Client: My target is a Limosilactobacillus protein from a MazF family toxin-antitoxin system: MRTNQIYTAYVSWGLDGKRRPVLIVEDKNKNVFCYRITSKYKNKSERIKKNYFPLMDWKIEGLDKQSYIDVGDIIKLSKEHVSFRLVGELSIRDIEALVEFIRNRYEI

My starting nanobody is: EVQLVESGGRLVRTGGSLRLSCAASGFTSEPEEMGWFRQAPGKEREVVAAIDTKDGSTWHADSVKGRFTISRDNAKNTVYLQMNSLKPEDTAVYYCAAFAYNIAEGYYEDYWGQGTQVTVSS

Modelled complex:
């Protein structure tokens, strides 16, 4: 797996047992570090929304609706136990905007 | 150290029943979810049932609804999978899993047991 690819994986089982999209941050040894991708935005608190980066190119990136990267929590998944299915990868402009979004969080 | 230890897997006949147990220890914060996965030879691992540890709500895959029941002992960090009306297609290694915040590392991660074999003969 490469940085900025989008996969689906079991990240949280929830009440529907579905795989969720994740953005690959780092594939390292036996583990993958990722951010969750979600389409559930509007009912979140303003504090939580500060962590949600809105994807501009979600359709060509392999997602079926407006989606957000939750940069507030990094998730570590075991590659031995978790299966990953490739969905797509970030566009160049979403990569550049995401880098700026993350940088602005640390400089404040 | 976090440990998940499954037990109870064995050979049973079609139509039989079996209960799996998973003892959890070593968590620094309570897992948000616990569940059972299974993996048959040559297939992807799939979620079978899950339980929210805070409110006790449960979910079961359609392939096992009405036959399997996940439950949790509130006094212990133990989850169970009651398996009734077993079929040959239920043959798999069954894994206990948890999703929890790792306070020491500062991220969420999955935790897995070593698995227990369930074999359903025709």
């Amino acid at each position: 797996m490469r940085t900025n690819q989008i996969y689906t994986a079991y990240v949280s089982w929830g009440l529907d047992g579905k795989r969720r999209p994740v953005l690959i941050v780092e594939d390292k040894n036996k583990n993958v570090f990722c951010y969750r991708i979600t389409s559930k935005y509007k009912n979140k608190s303003e504090r939580i929304k500060k962590n949600y980066f809105p994807l501009m190119d979600w359709k060509i990136e392999g997602l079926d609706k407006q989606s957000y990267i939750d940069v507030g929590d990094i998730i570590k998944l075991s590659k031995e136990h978790v299966s990953f299915r490739l969905v797509g990868e970030l566009s160049i402009r979403d990569i550049e905007a995401l880098v700026e979004f993350i940088r602005n969080r640390y400089e404040i | 150290e976090v440990q998940l230890v499954e037990s109870g897997g064995r050979l049973v006949r079609t139509g039989g029943s079996l209960r799996l147990s998973c003892a959890a220890s070593g968590f620094t914060s309570e897992p948000e979810e616990m569940g059972w996965f299974r993996q048959a030879p040559g297939k992807e691992r799939e979620v079978v049932a899950a339980i929210d540890t805070k409110d006790g709500s449960t979910w079961h895959a359609d392939s096992v609804k009405g036959r399997f029941t996940i439950s949790r002992d509130n006094a212990k960090n133990t989850v169970y999978l009651q398996m009734n009306s077993l079929k040959p297609e239920d043959t798999a290694v069954y894994y206990c899993a948890a999703f929890a915040y790792n306070i020491a590392e500062g991220y969420y991660e999955d935790y897995w047991g070593q698995g227990t074999q369930v074999t359903v003969s025709s």

How does it sit?

Consultant: Every structure and binding effect here is computed, not measured. Numbering is sequential along each chain, rather than by an antibody scheme.

CDR3 lies along a target strand, with binder Y108 making backbone hydrogen bonds to target I74 and K76. Binder E33, F37, A50, A97 and F99 surround target W13, while binder W59 covers L15 to G17 of the same target loop. In the framework, E44 forms salt bridges with target R19 and R85.

Client: Should I expect W59H, A97Y and A98V to leave binding intact, or change it?

Consultant: Expect a large change for the worse. W59 covers the target loop and both alanines lie near target W13, but the variant has no reliable placement. Crowding or lost packing could be responsible.

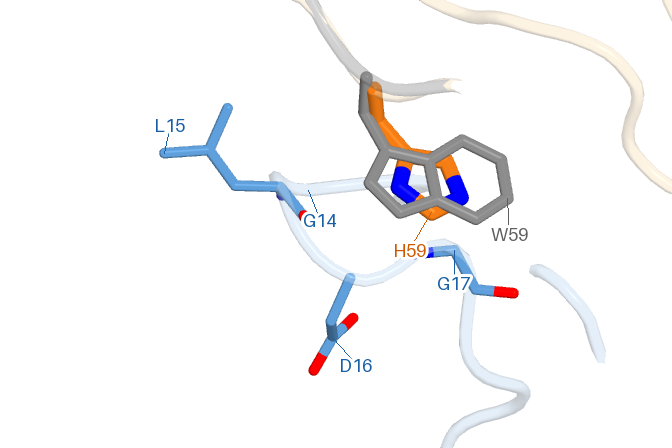
W59H overlaid on the earlier pose near target L15, D16 and G17, with the old side chain gray, the new orange and target residues blue. In every panel, a dashed line is a polar contact in that particular model; some don't hold up in repeat predictions, and the text doesn't count them.

Client: Does D52R weaken binding?

Consultant: No, it is predicted to strengthen it. D52 in CDR2 has no stable contact, whereas arginine reaches target L15, plausibly using its long hydrocarbon stem. Although binder Y107 loses a hydrogen bond to target K76, this becomes the baseline.

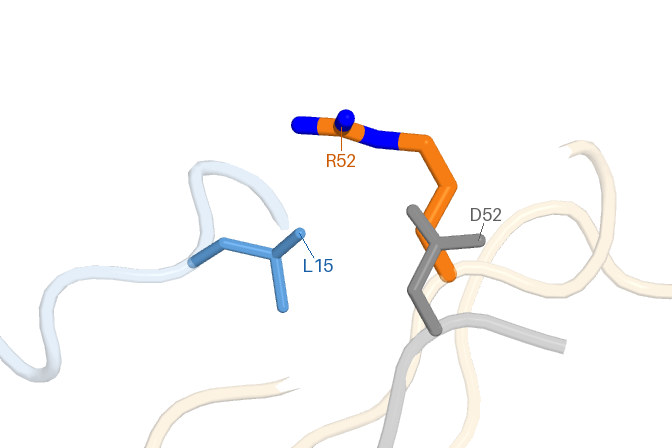
D52R beside target L15.

Client: Suppose I say W59D would impair recognition. True?

Consultant: True, predicted recognition suffers. Aspartate keeps the contacts with target L15 and D16, including a hydrogen bond, but loses G17. A broad ring probably covers this loop better than a small acid.

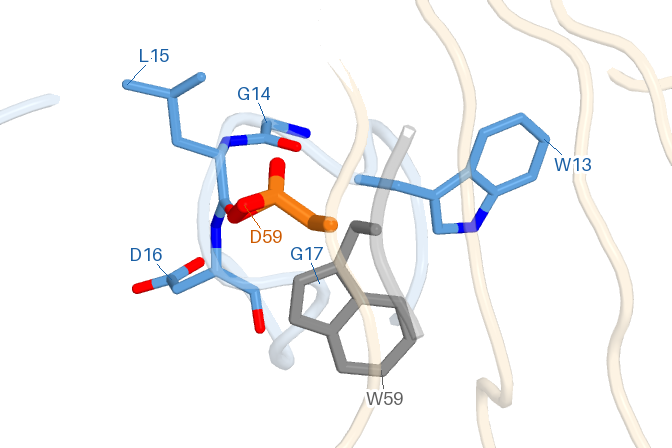
W59D beside target residues W13 to G17.

Client: Do E33R, F99M and Y107N compromise binding relative to the baseline?

Consultant: Yes, severely, by prediction. The originals touch target W13, I75 and the F33 patch, among others. With no dependable pose for the variant, I can't apportion blame.

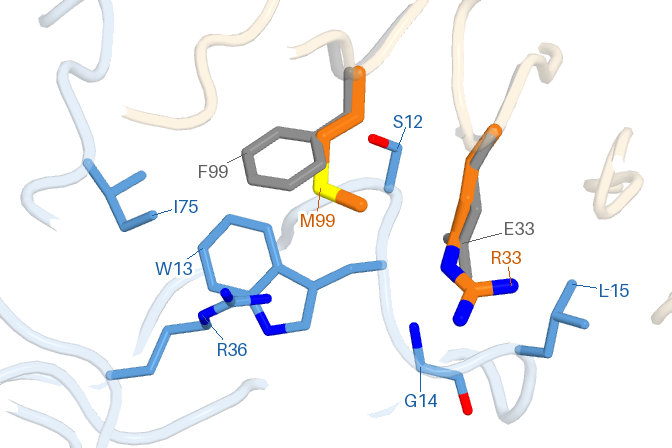
E33R and F99M overlaid on the earlier pose near target W13, R36 and I75.

Client: Would M34I, F99Y and Y108K leave binding intact, or change it?

Consultant: The prediction is much worse. Position 34 still makes no stable contact, and 99 retains target W13 and I75. K108 gains a salt bridge to target D73 but loses I75 packing and the I74 backbone bond. Looser strand pairing may contribute, though no swap is isolated.

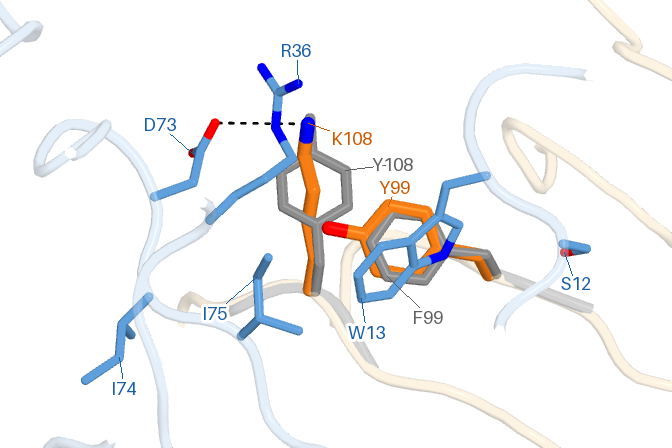
Y108K and F99Y near target W13, D73, I74 and I75.

Client: Do E33S, F99L and D110E weaken binding?

Consultant: No, modelled binding strengthens, and all three join the baseline. Position 33 trades hydrogen bonds to the target's W13 and G14 backbone for one to S12. L99 preserves the packing on target W13 and I75. The longer E110 gives up target S78 to reach V11 and hydrogen-bond with S12, and binder E32 gains a salt bridge to target R36. Together, they seem to fit the loop better.

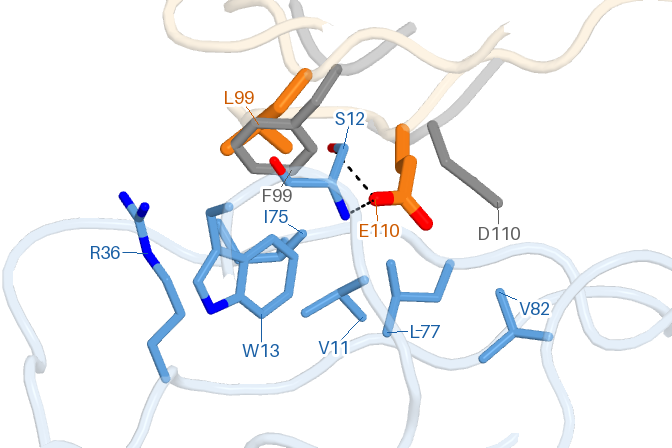
D110E and F99L near target V11, S12, W13 and I75.

Client: S57L, A97Y and Y108H would impair recognition. True?

Consultant: True, and the predicted loss is large. L57 loses a faint contact with target L15, Y97 presses against target S12, and H108 adds a hydrogen bond to target D73. However, binder E110 loses bonds to target S12 and K76, perhaps because added bulk displaces it.

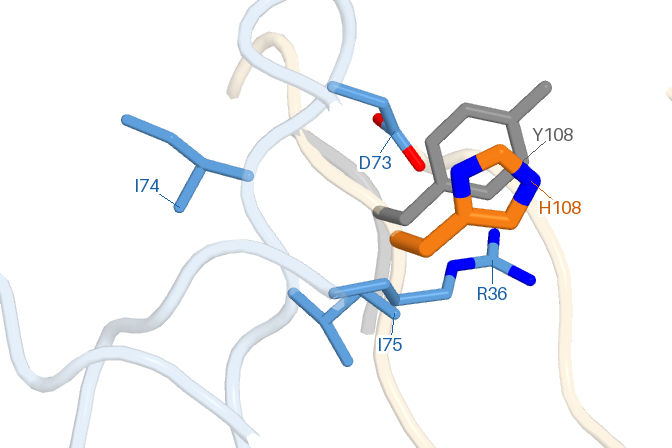
Y108H near target R36, D73, I74 and I75.

Client: Do E32P, L99F and E109R compromise binding?

Consultant: Yes, predicted binding falls sharply, with no trustworthy pose. The baseline's E32 and E109 pair with target R36 and K76, and L99 meets target W13 and I75. Removing both acids from a positive surface is a plausible cause.

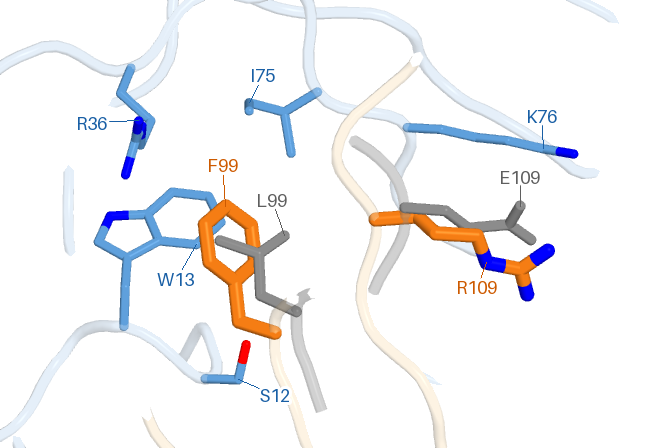
L99F and E109R overlaid on the earlier pose near target W13, I75 and K76.

Client: Should I expect S33N, Y108K and E110Q to preserve binding, or change it?

Consultant: Expect a change for the worse. N33 adds packing on target S12 and W13, and K108 pairs with target D73 while approaching positive R36. Q110 bonds to the target's Y10 and V11 backbone instead of S12, possibly a poorer arrangement.

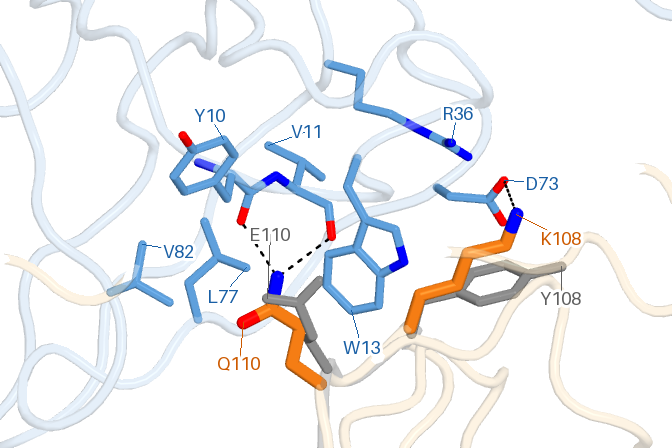
E110Q and Y108K near target Y10, V11, R36 and D73.

Client: Does S57M weaken binding?

Consultant: No, computed binding looks unaffected. Either side chain only grazes target L15 from CDR2, and the baseline keeps serine.

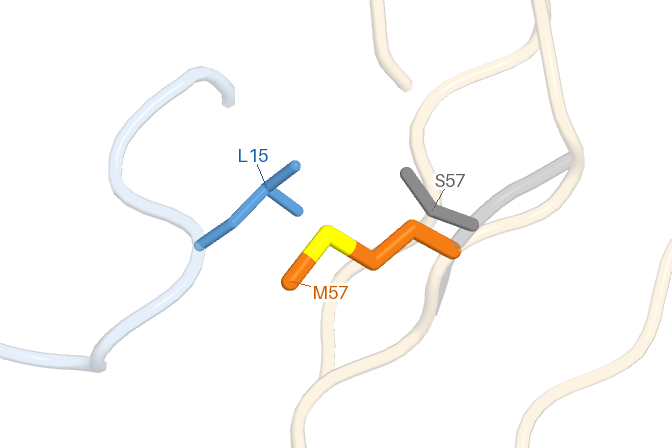
S57M beside target L15.

Client: K54S, Y108K and E110F would impair recognition. Is that so?

Consultant: Yes, according to the prediction. Position 54 stays out of contact, and K108 again sits near target D73 and R36. F110 lies against target V11, W13 and L77 but loses the hydrogen bonds to S12 and K76, which packing may not repay.

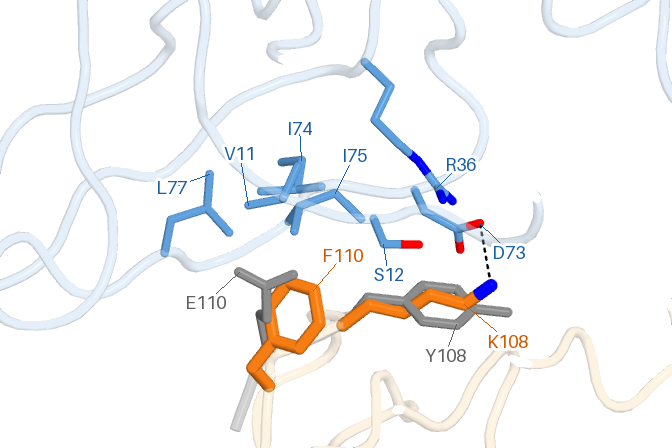
Y108K and E110F near target V11, S12, D73 and L77.

Client: Does Y108K alone compromise binding?

Consultant: No, it is predicted to roughly match the baseline, which stays unchanged. The backbone bonds to target I74 and K76 survive, and attraction to target D73 may offset repulsion from R36. That suggests the earlier losses with K108 involve its companion swaps.

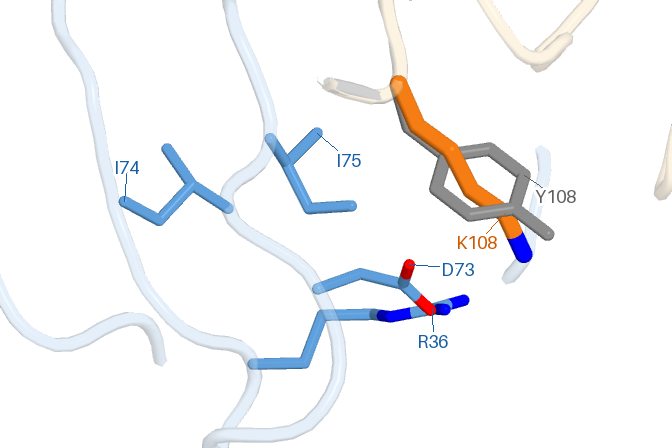
Y108K near target R36, D73, I74 and I75.

Client: Would L99F, A104P and E110F leave binding intact, or alter it?

Consultant: Expect it to be far worse. F99 keeps target W13 and I75, and position 104 remains without a partner. F110 again loses the bonds to target S12 and K76, while framework links to target R85 and H81 disappear. Proline might also distort CDR3.

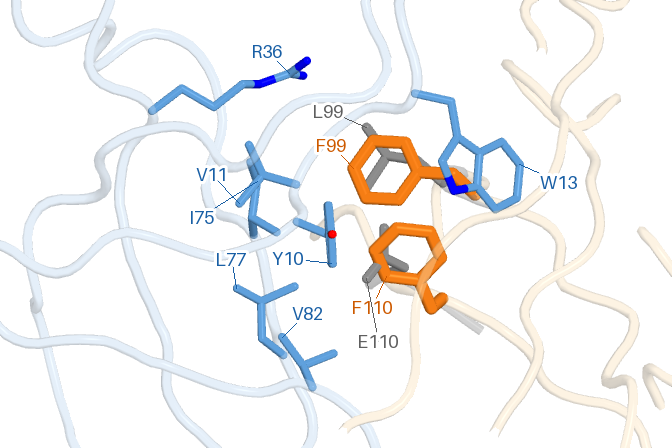
E110F and L99F near target V11, W13, I75 and L77.

Client: Do M34S, S57M and Y108K weaken binding?

Consultant: No, they strengthen predicted binding and are all carried forward. S34 in CDR1 newly brushes target S12, M57 still grazes target L15, and K108 pairs with target D73. The last two are neutral separately, pointing to M34S or the combination, but the contacts don't explain the gain.

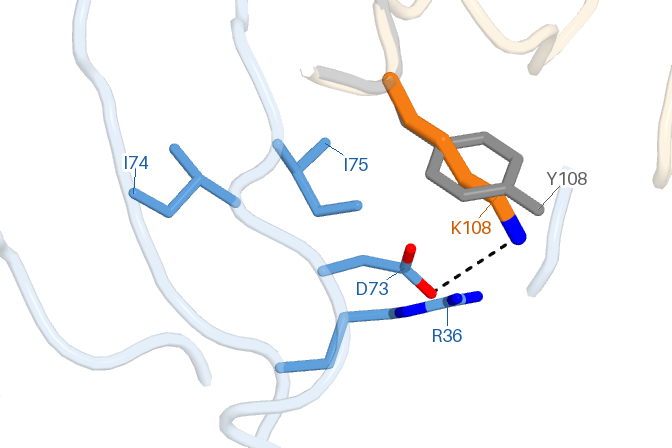
Y108K with target R36, D73, I74 and I75.

Client: Y107D would impair recognition. True?

Consultant: True, and greatly so in the model. Tyrosine rests on target F33, I74 and K76, whereas aspartate touches target K40 in a different pose. That largely hydrocarbon patch probably suits a ring better than a short, charged group.

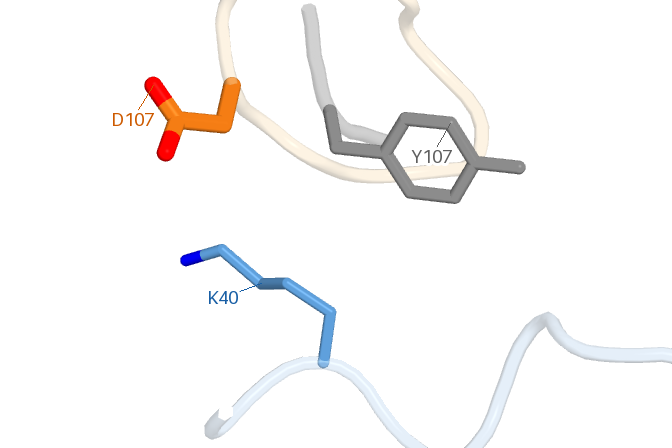
Y107D near target K40, with the old binder overlaid on the new pose.

Client: Do E32D, S33T and Y107N compromise binding against the baseline?

Consultant: Yes, the computed drop is steep, and no reliable pose emerges. The swaps shorten the acid paired with target R36, add a branch beside target S12 and W13, and remove the ring at 107. Y107D makes that last change suspect, without proving it.

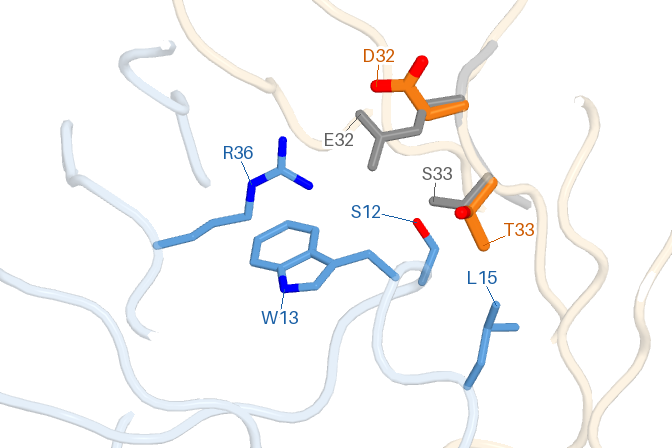
S33T and E32D overlaid on the earlier pose near target S12, W13 and R36.

Client: Should I expect L99Q, Y101D and E110Y to leave binding intact?

Consultant: No, expect it to worsen greatly. Q99 loses target I75, and position 101 has no stable contact either way. Y110 keeps glutamate's hydrogen bonds, but binder S33 loses its own to target S12 and W13. Polarity at 99 or bulk at 110 could be responsible.

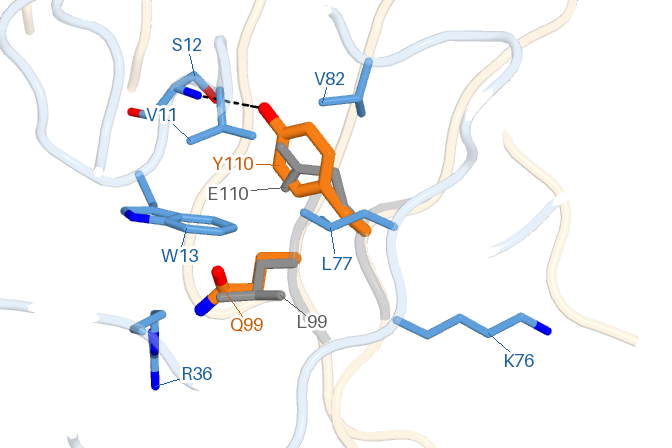
E110Y and L99Q near target S12, W13, K76 and L77.

Client: Do S33N, R52W and W59R weaken binding?

Consultant: Yes, they are predicted to. N33 loses target W13, while W52 adds it alongside target L15. R59 gains a salt bridge to target D16 but loses the bond to its backbone and the G17 contact. The gains apparently don't cover the losses.

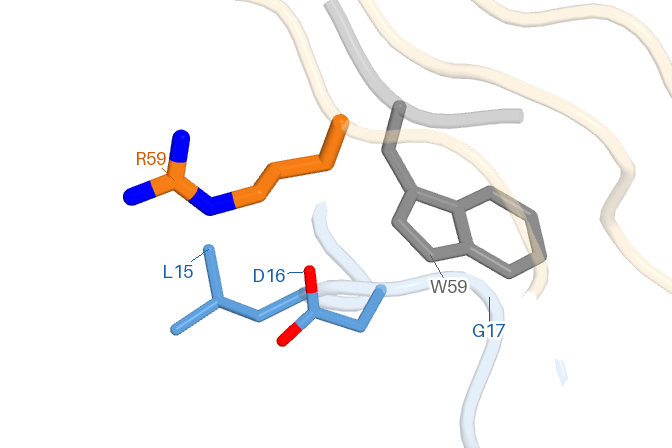
W59R beside target L15, D16 and G17.

Client: Which design comes out best?

Consultant: The one carrying E33S, M34S, D52R, S57M, F99L, Y108K and D110E: EVQLVESGGRLVRTGGSLRLSCAASGFTSEPESSGWFRQAPGKEREVVAAIRTKDGMTWHADSVKGRFTISRDNAKNTVYLQMNSLKPEDTAVYYCAALAYNIAEGYKEEYWGQGTQVTVSS

It is predicted to bind far better than the start, with a confidently modelled interface.

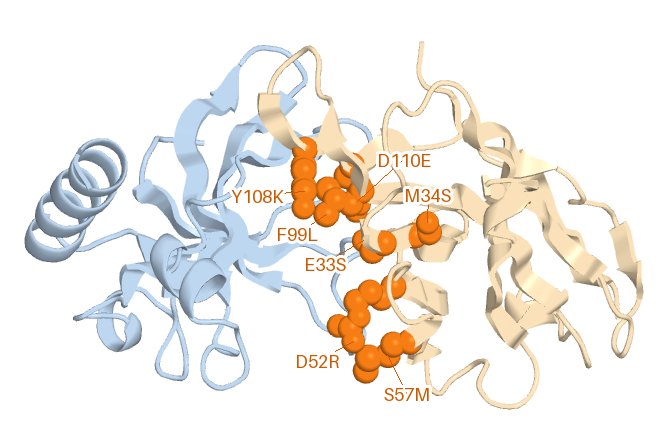
The final complex, with the target pale blue, the binder pale orange and side chains that differ from the start as orange spheres.

Client: What does this target want from a binder?

Consultant: The predictions favor holding both the target's W13 loop and its I74 to L77 strand. Single swaps give the clearest evidence: an aromatic ring at binder 107, a broad ring at 59, and a long side chain such as arginine at 52. Aspartate fares worse at all three.

Grouped swaps suggest small polar residues at binder 33 and 34, leucine at 99, and glutamate at 110 to hydrogen-bond with target S12. They also suggest keeping acids at binder 32 and 109 for target R36 and K76. Binder 108 accepts tyrosine or lysine with its backbone pairing intact. Framework F37, E44, R45, V47 and W112 extend the interface, though no swap tests them.

The predictions discourage combinations that put aromatic bulk at binder 97 or 110, or a polar side chain at 99.